Interviewer: A serine at the start of a helix marks this site on an anti-sigma factor antagonist from a Chloroflexota bacterium.

The target sequence is: MSVRKANDAASVVDIHGEVTAAAENALMDAYTQASTAGARAIILNFGGLEYMNSSGIGLLVTLLIRVNRQKQRLLACGLSEHYRQIFELTRLNEAIGIYGTEAEALAAVG

The starting nanobody is: QVQLVESGGGLVQVGGSLRLSCVVSGSDVRIYLMGWYRQAPGKRREMVADIIGDGSTDYAGSVKGRFTISRDNAKKTSYLQMNNVKPEDTGVYYCRLLSLEEYWGQGTQVTVSS

Folding the sequences together gives this model.
Amino acid sequence: MSVRKANDAASVVDIHGEVTAAAENALMDAYTQASTAGARAIILNFGGLEYMNSSGIGLLVTLLIRVNRQKQRLLACGLSEHYRQIFELTRLNEAIGIYGTEAEALAAVG
Amino acid sequence: QVQLVESGGGLVQVGGSLRLSCVVSGSDVRIYLMGWYRQAPGKRREMVADIIGDGSTDYAGSVKGRFTISRDNAKKTSYLQMNNVKPEDTGVYYCRLLSLEEYWGQGTQVTVSS
């Protein structure tokens, strides 16, 4: 996973490969880096996502809890239709803003 | 206030079976994930199994094929069916709930004897 500062308010975490229980340290380190850099919005770019399981969804919820505690926003872009449907079935789409592209997510941050 | 109450732990013989239960009580809470973790003597707490709202599951490699997690949404309960237990399954089993907060149960002891 890699972290990019998109602007003063937003950082993007590029998700590559698999998001399972094994991804915990990489994901939380990326969040800490973005949060320490002053991000008020964290955008997860799933464009490089190859696979995600139930434990991976659990990591996203753990991240959401931390983001909410810090009064930040969590957004997602680049989800395949399959994973967008999973977000809907788990109702994560009600708590994580879902956008088609990174540009759209950045526009929503303002 | 949200509480998790585990039950079903105890003594079980090698090769036997045991069913753990975890009941969510106290308030109406969104359940994103229910899971089971365990801690053996001298080891760190490790994930055993989890289940999310669409019914998909994940398991630690050491229990795959032997343990099954399930949930009953009407009862706000998760179950861990432990089959063909081994001595290395001995430990304290903790229920985990991911909602808008993270919750843990008190733990229930499972002891596998020969």

How do they meet?

Designer: That serine is target Ser54. Binder Asp50 and Asp58, in CDR2, hydrogen-bond to it and to target Ser55, while binder Ile52 rests against target Ser54, Ile57 and Thr90. Binder Tyr32 and Leu98 cover a largely nonpolar patch around target Val61. Binder Arg30 and Glu101 form salt bridges with target Glu94 and Arg69, respectively.

Numbering runs sequentially along each chain, without an antibody scheme. All structures and binding effects here are computed, not measured.

Interviewer: Does the first candidate, p.Gly53Tyr, hurt binding?

Designer: Yes, predicted binding falls sharply. Binder Gly53, in CDR2, only grazes target Thr90, and with tyrosine there is no reliable bound arrangement. The ring may be too large for the gap.

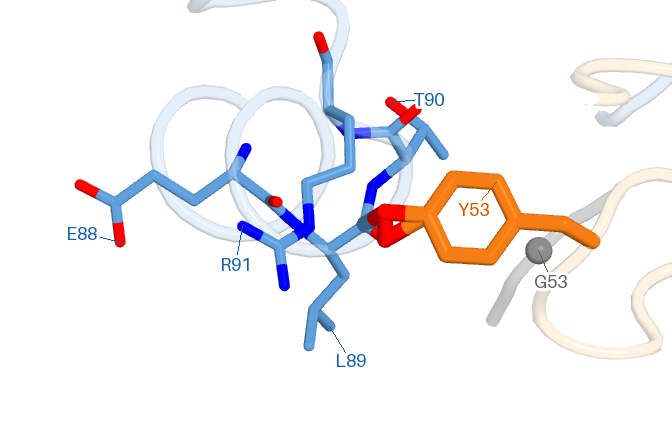
Substitution p.Gly53Tyr near target Leu89, Thr90 and Arg91, with the old side chain gray, the new one orange and target residues blue. These views use one predicted model apiece and draw its polar contacts as dashes; only those that persist from model to model count as bonds in the text.

Interviewer: Is p.Gly53Ala likely to make the binder stickier?

Designer: Yes, likely stickier. Alanine settles against target Thr90, and binder Asp58 gains packing against target Asn53. A methyl group seems to fill a space that cannot take a ring. This becomes the running best.

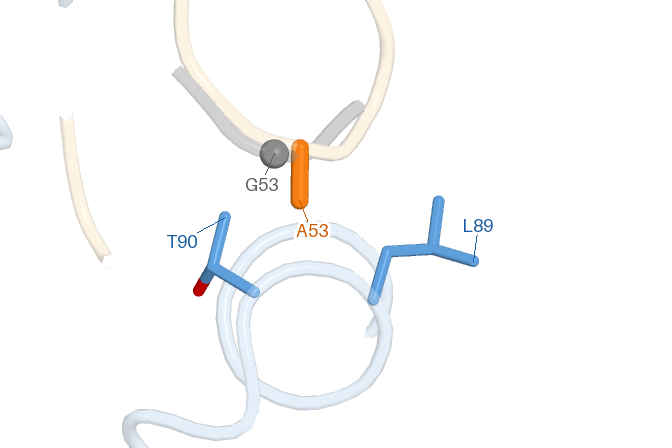
Substitution p.Gly53Ala beside target Leu89 and Thr90.

Interviewer: Describe the change in predicted affinity from p.Arg30Leu/p.Leu98Val.

Designer: It falls steeply, and the complex cannot be placed with confidence. Leucine in CDR1 cannot keep the salt bridge to target Glu94. Valine in CDR3 is shorter than the leucine lying against target Gly58 and Val61. Either change could be responsible.

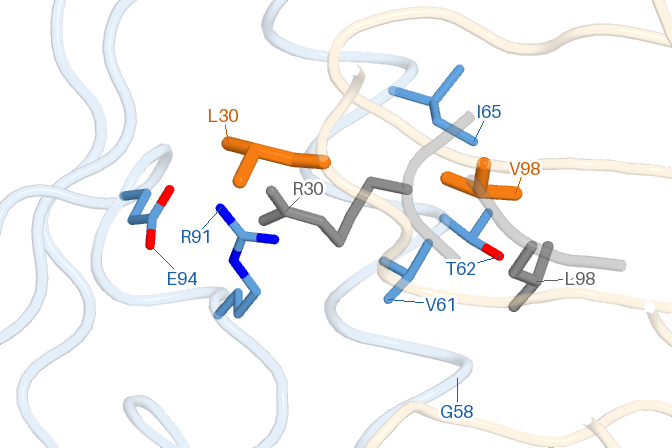
Substitutions p.Arg30Leu/p.Leu98Val with target Gly58, Val61, Arg91 and Glu94.

Interviewer: Is the p.Thr57Ser variant a stronger binder than the running best?

Designer: Yes, it is predicted to be stronger, and it is carried forward. This CDR2 residue loses a methyl group but keeps its hydroxyl. It only brushes target Ser54 before and after, so the contacts leave the gain unexplained.

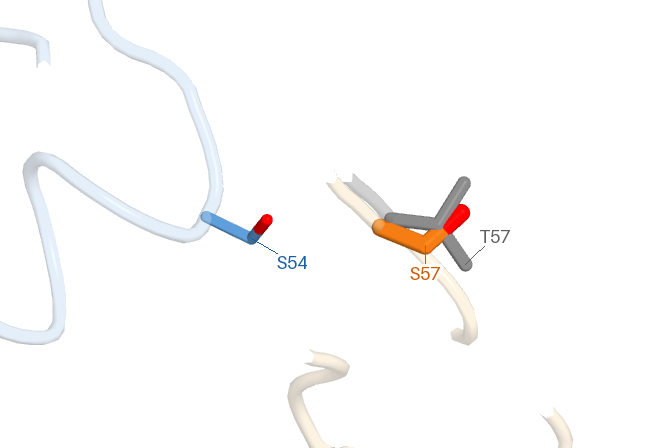
Substitution p.Thr57Ser beside target Ser54.

Interviewer: Good or bad for binding: p.Ser99Thr?

Designer: Very bad, by prediction. Both side chains at this CDR3 position skim target Val61 and Ile65, and binder Leu100 even gains contact with target Leu64. That does not account for the loss, though branching next to the backbone might disturb the loop.

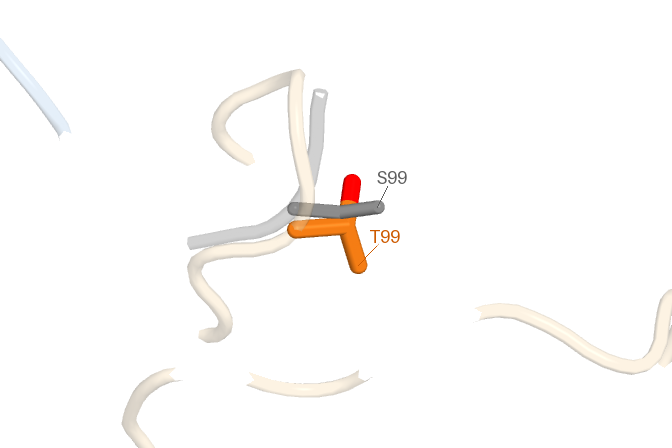
Substitution p.Ser99Thr, with no target residue near enough to draw.

Interviewer: What is the expected binding outcome of p.Ser99Leu?

Designer: Probably much diminished binding. Serine's light touch on target Val61 and Ile65 gives way to an uncertain complex. Nonpolar neighbors might seem to suit leucine, but as with threonine, the loop may not accommodate the extra bulk.

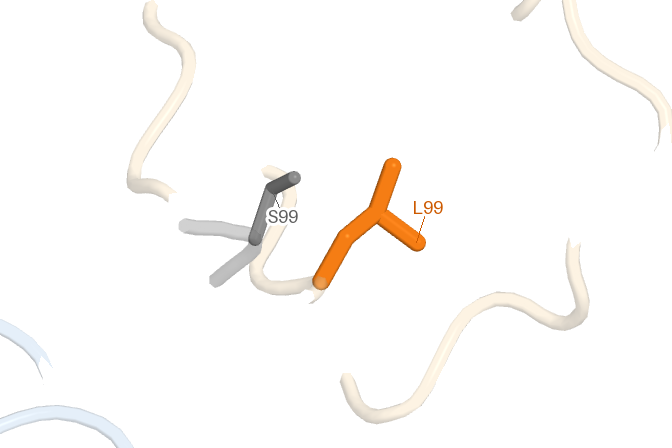
Substitution p.Ser99Leu, with no target residue within drawing range.

Interviewer: Does p.Ser56His hurt binding?

Designer: Yes, badly in the prediction. Serine and histidine at this CDR2 position both make only glancing contact with target Ser54. The ring adds size without finding a partner, but the contacts offer no clear cause for so large a drop.

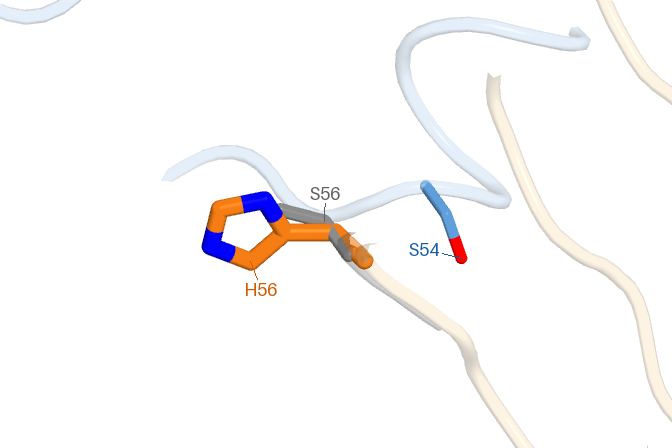
Substitution p.Ser56His near target Ser54.

Interviewer: Is p.Tyr32Ala/p.Leu100Tyr likely to make the binder stickier?

Designer: No, likely far less sticky. In CDR1, binder Tyr32 lies against target Val61 and Leu92, which alanine scarcely reaches. In CDR3, the new Tyr100 packs against target Leu64 and Ala95, where leucine only grazed target Ile65. The lost packing may outweigh the new, although the two effects cannot be separated.

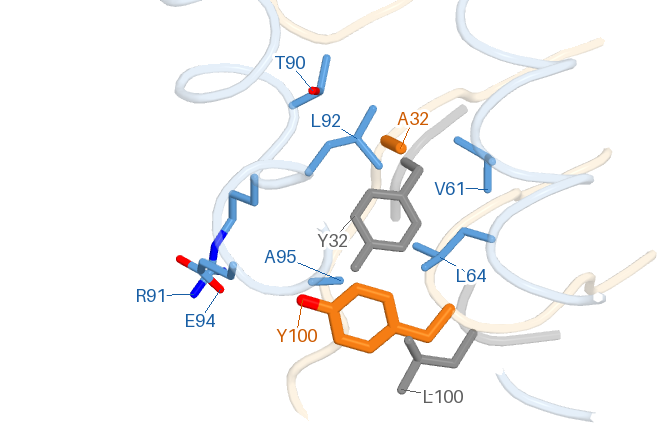
Substitutions p.Tyr32Ala/p.Leu100Tyr with target Val61, Leu64, Leu92 and Ala95.

Interviewer: How does predicted affinity change with p.Tyr32Thr/p.Leu98Pro?

Designer: It drops heavily, with no dependable binding pose. Both binder residues that rest on target Val61 change at once. Threonine lacks the ring's reach, while proline restricts the backbone and removes its amide hydrogen. Either could undermine this patch.

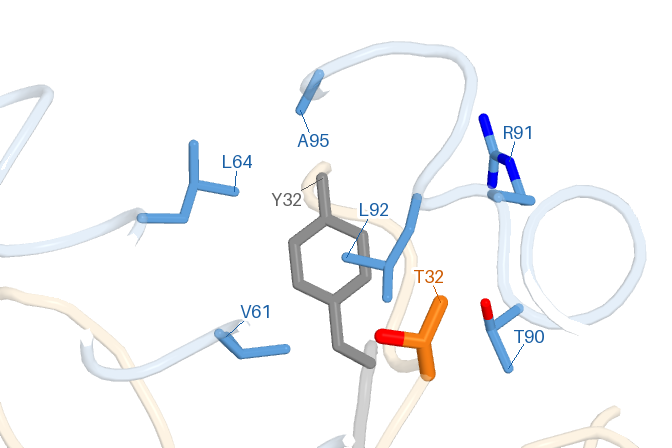
Substitution p.Tyr32Thr, with the variant laid onto the earlier design's pose, near target Val61, Thr90 and Leu92.

Interviewer: Is the p.Asp50Thr variant stronger than the running best?

Designer: No, it is predicted to be weaker. Threonine still hydrogen-bonds to target Ser54 and Ser55, but loses aspartate's close packing against them. It also lacks the negative charge, which generally suits the start of a helix. Hydrogen bonding alone appears insufficient here.

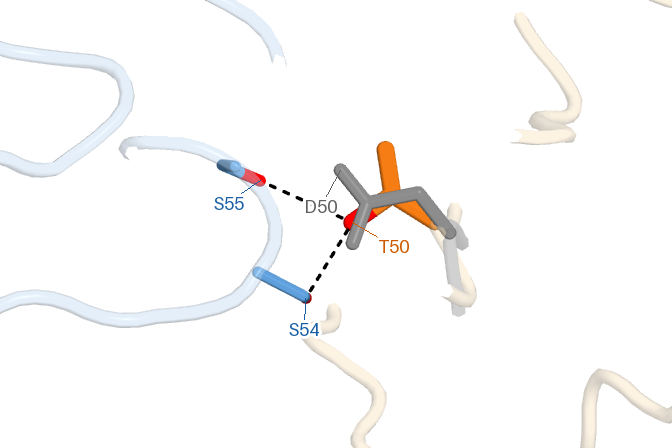
Substitution p.Asp50Thr beside target Ser54 and Ser55.

Interviewer: Good or bad for binding: p.Ser57Glu/p.Glu102Trp?

Designer: Predicted to be very bad. Binder Ser57 sits lightly by target Ser54, and binder Glu102, in CDR3, by target Ile65. With larger side chains at both and a negative charge relocated, the binder finds no convincing placement. Neither substitution can be singled out.

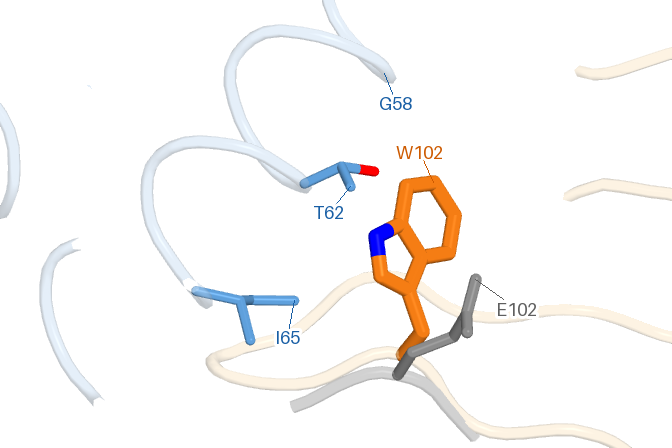
Substitution p.Glu102Trp, with the variant laid onto the earlier design's pose, near target Gly58, Thr62 and Ile65.

Interviewer: What outcome is expected from p.Ser99Trp?

Designer: Probably a large loss of binding. Serine's marginal contact with target Val61 and Ile65 is replaced by a complex too uncertain to interpret. Threonine, leucine and tryptophan all fare poorly, which suggests this binder position needs to stay small.

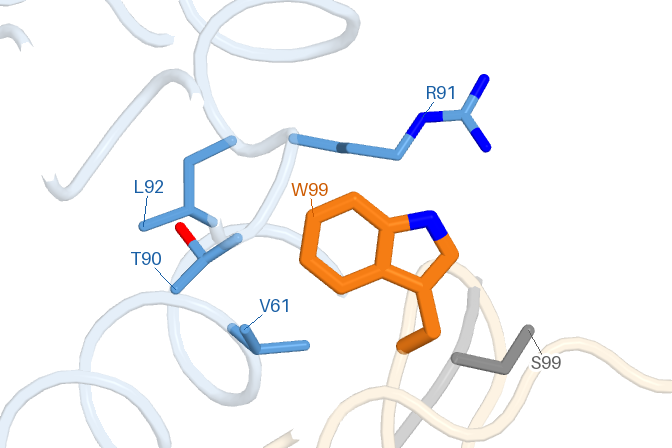
Substitution p.Ser99Trp with target Val61, Thr90, Arg91 and Leu92.

Interviewer: Does p.Tyr32His/p.Leu98Ile hurt binding?

Designer: Yes, the predicted loss is large, and no trustworthy pose remains. Histidine offers a smaller, more polar ring to target Val61 and Leu92. Isoleucine keeps leucine's size but branches earlier, which could spoil the fit over target Gly58 and Val61. This pair alone cannot say which matters.

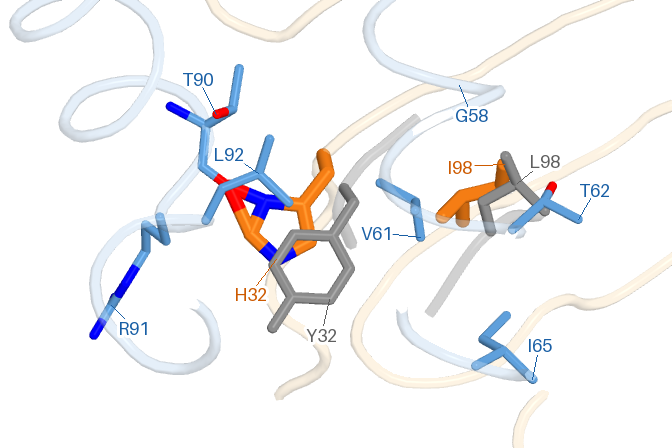
Substitutions p.Tyr32His/p.Leu98Ile with target Gly58, Val61 and Leu92.

Interviewer: Is p.Arg30Lys/p.Glu101Thr likely to make the binder stickier?

Designer: No, likely much less sticky. Lysine keeps the salt bridge to target Glu94 and remains near the like charge of target Arg91, but loses arginine's packing against that residue. Flat guanidinium groups can stack in a way lysine cannot copy.

In CDR3, glutamate and threonine both just skim target Ile65 in this comparison. Threonine also lacks the charge that pairs with target Arg69 in the starting design, so either substitution may contribute.

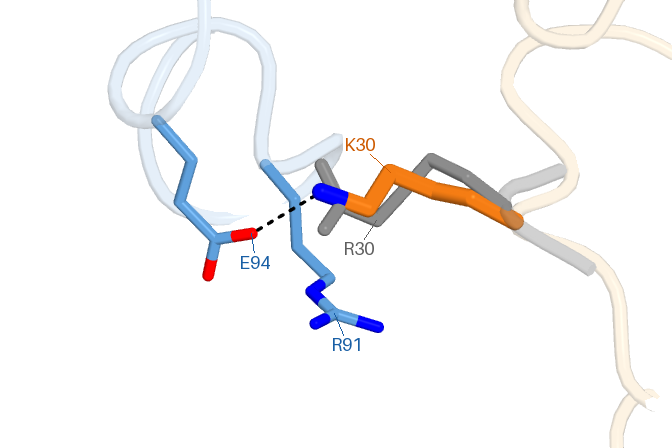
Substitution p.Arg30Lys beside target Arg91 and Glu94.

Interviewer: Describe the change in predicted affinity from p.Asp28Gly/p.Leu33Gln.

Designer: It rises sharply, and both CDR1 substitutions join the running best. Binder Leu33 only brushes target Ser54 and Gly58, whereas glutamine hydrogen-bonds to the backbone of target Ser54. Binder position 28 has no lasting target contact either way.

The new bond is a plausible cause, since an amide can satisfy a polar backbone group that leucine cannot. Glycine might also help the loop adjust, and neither substitution appears alone.

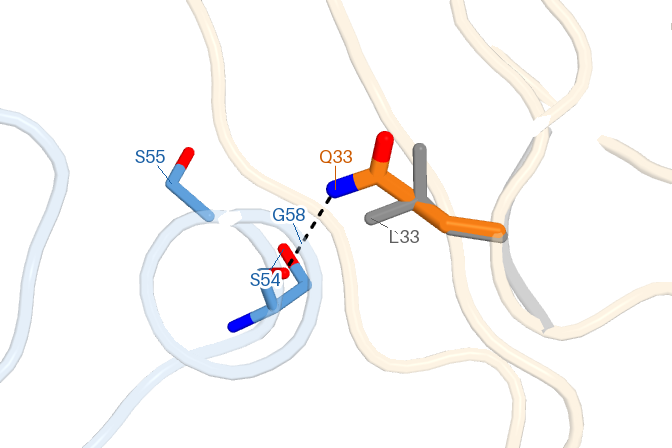
Substitution p.Leu33Gln with target Ser54, Ser55 and Gly58.

Interviewer: Is the p.Asp58Leu variant stronger than the running best?

Designer: No, it is modelled as far weaker. Binder Asp58 hydrogen-bonds to target Asn53 and Ser55, with a backbone-mediated bond to target Ser54. Leucine loses all of these and hardly meets those residues. Binder Asp50 also loses packing against target Ser55, although binder Asp54 gains some against target Leu89. This polar corner seems to need a hydrogen-bonding side chain.

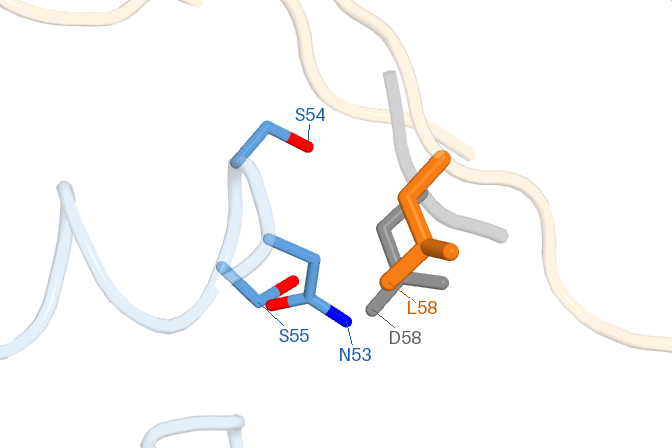
Substitution p.Asp58Leu with target Asn53, Ser54 and Ser55.

Interviewer: Good or bad for binding: p.Asp50Tyr?

Designer: Very bad, according to the prediction. Aspartate fits closely against target Ser54 and Ser55 and bonds to both, while tyrosine yields no credible pose. It does worse than threonine did earlier, perhaps because its ring crowds the serines and holds its hydroxyl too far out.

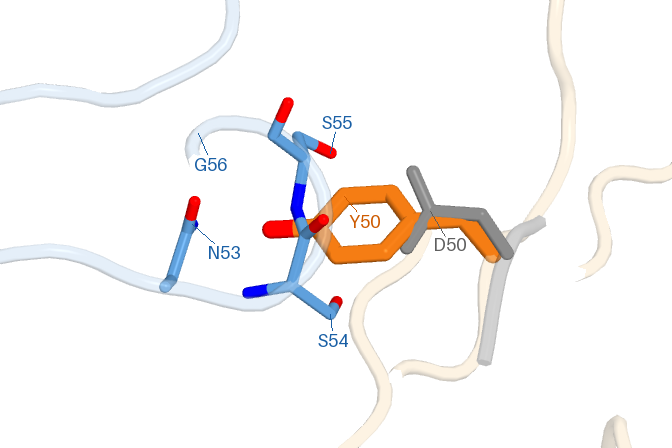
Substitution p.Asp50Tyr, with the variant laid onto the earlier design's pose, near target Asn53, Ser54 and Ser55.

Interviewer: What is the expected binding outcome of p.Tyr32His?

Designer: Probably unchanged binding, so the running best keeps tyrosine. Histidine preserves the packing against target Val61 and Leu92, adds contact with target Arg91 and hydrogen-bonds to the backbone of target Thr90, without a net gain. That casts suspicion on p.Leu98Ile in the earlier pair, though the binder has since changed at positions 28 and 33.

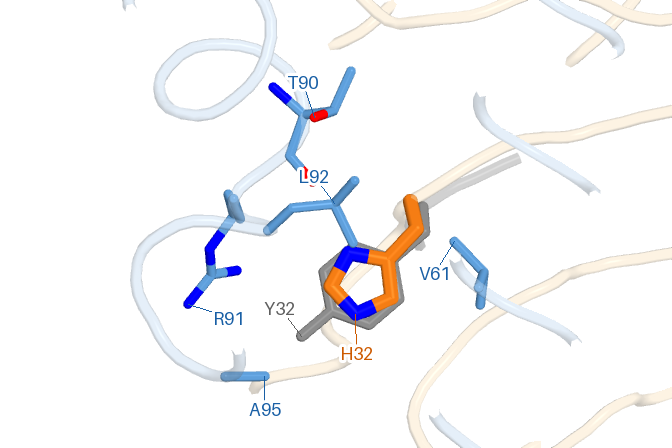
Substitution p.Tyr32His with target Val61, Thr90, Arg91 and Leu92.

Interviewer: Which design is best overall?

Designer: The one carrying p.Asp28Gly/p.Leu33Gln/p.Gly53Ala/p.Thr57Ser. It is predicted to bind far better than the start, with a confidently modelled interface.

Its sequence is: QVQLVESGGGLVQVGGSLRLSCVVSGSGVRIYQMGWYRQAPGKRREMVADIIADGSSDYAGSVKGRFTISRDNAKKTSYLQMNNVKPEDTGVYYCRLLSLEEYWGQGTQVTVSS

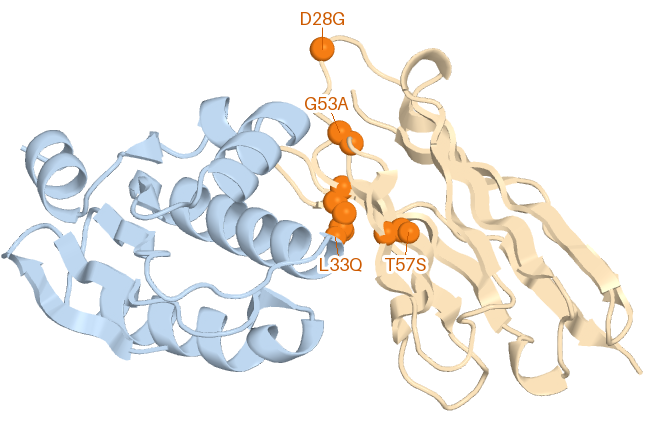
The whole final complex, with the target pale blue, the binder pale orange and side chains that differ from the start as orange spheres.

Interviewer: What does this target want from a binder?

Designer: Around target Asn53, Ser54 and Ser55, the predictions favor close-fitting polar partners: aspartates at binder positions 50 and 58, and glutamine at 33, introduced together with glycine at 28. Beside target Thr90, they favor keeping binder Ile52 and placing a small alanine at binder position 53.

Over target Gly58, Val61 and Leu92, they favor binder Leu98 and a ring at binder position 32, either tyrosine or histidine. The best design also keeps binder Arg30 and Glu101 opposite target Glu94 and Arg69. The evidence for binder positions 30, 98 and 101 comes only from paired substitutions, so it is less firm.

The predictions favor serine at binder positions 56, 57 and 99. They argue against large rings at binder positions 50 and 53, a nonpolar side chain at 58, and extra bulk at 56 or 99, even though those serines scarcely meet the target.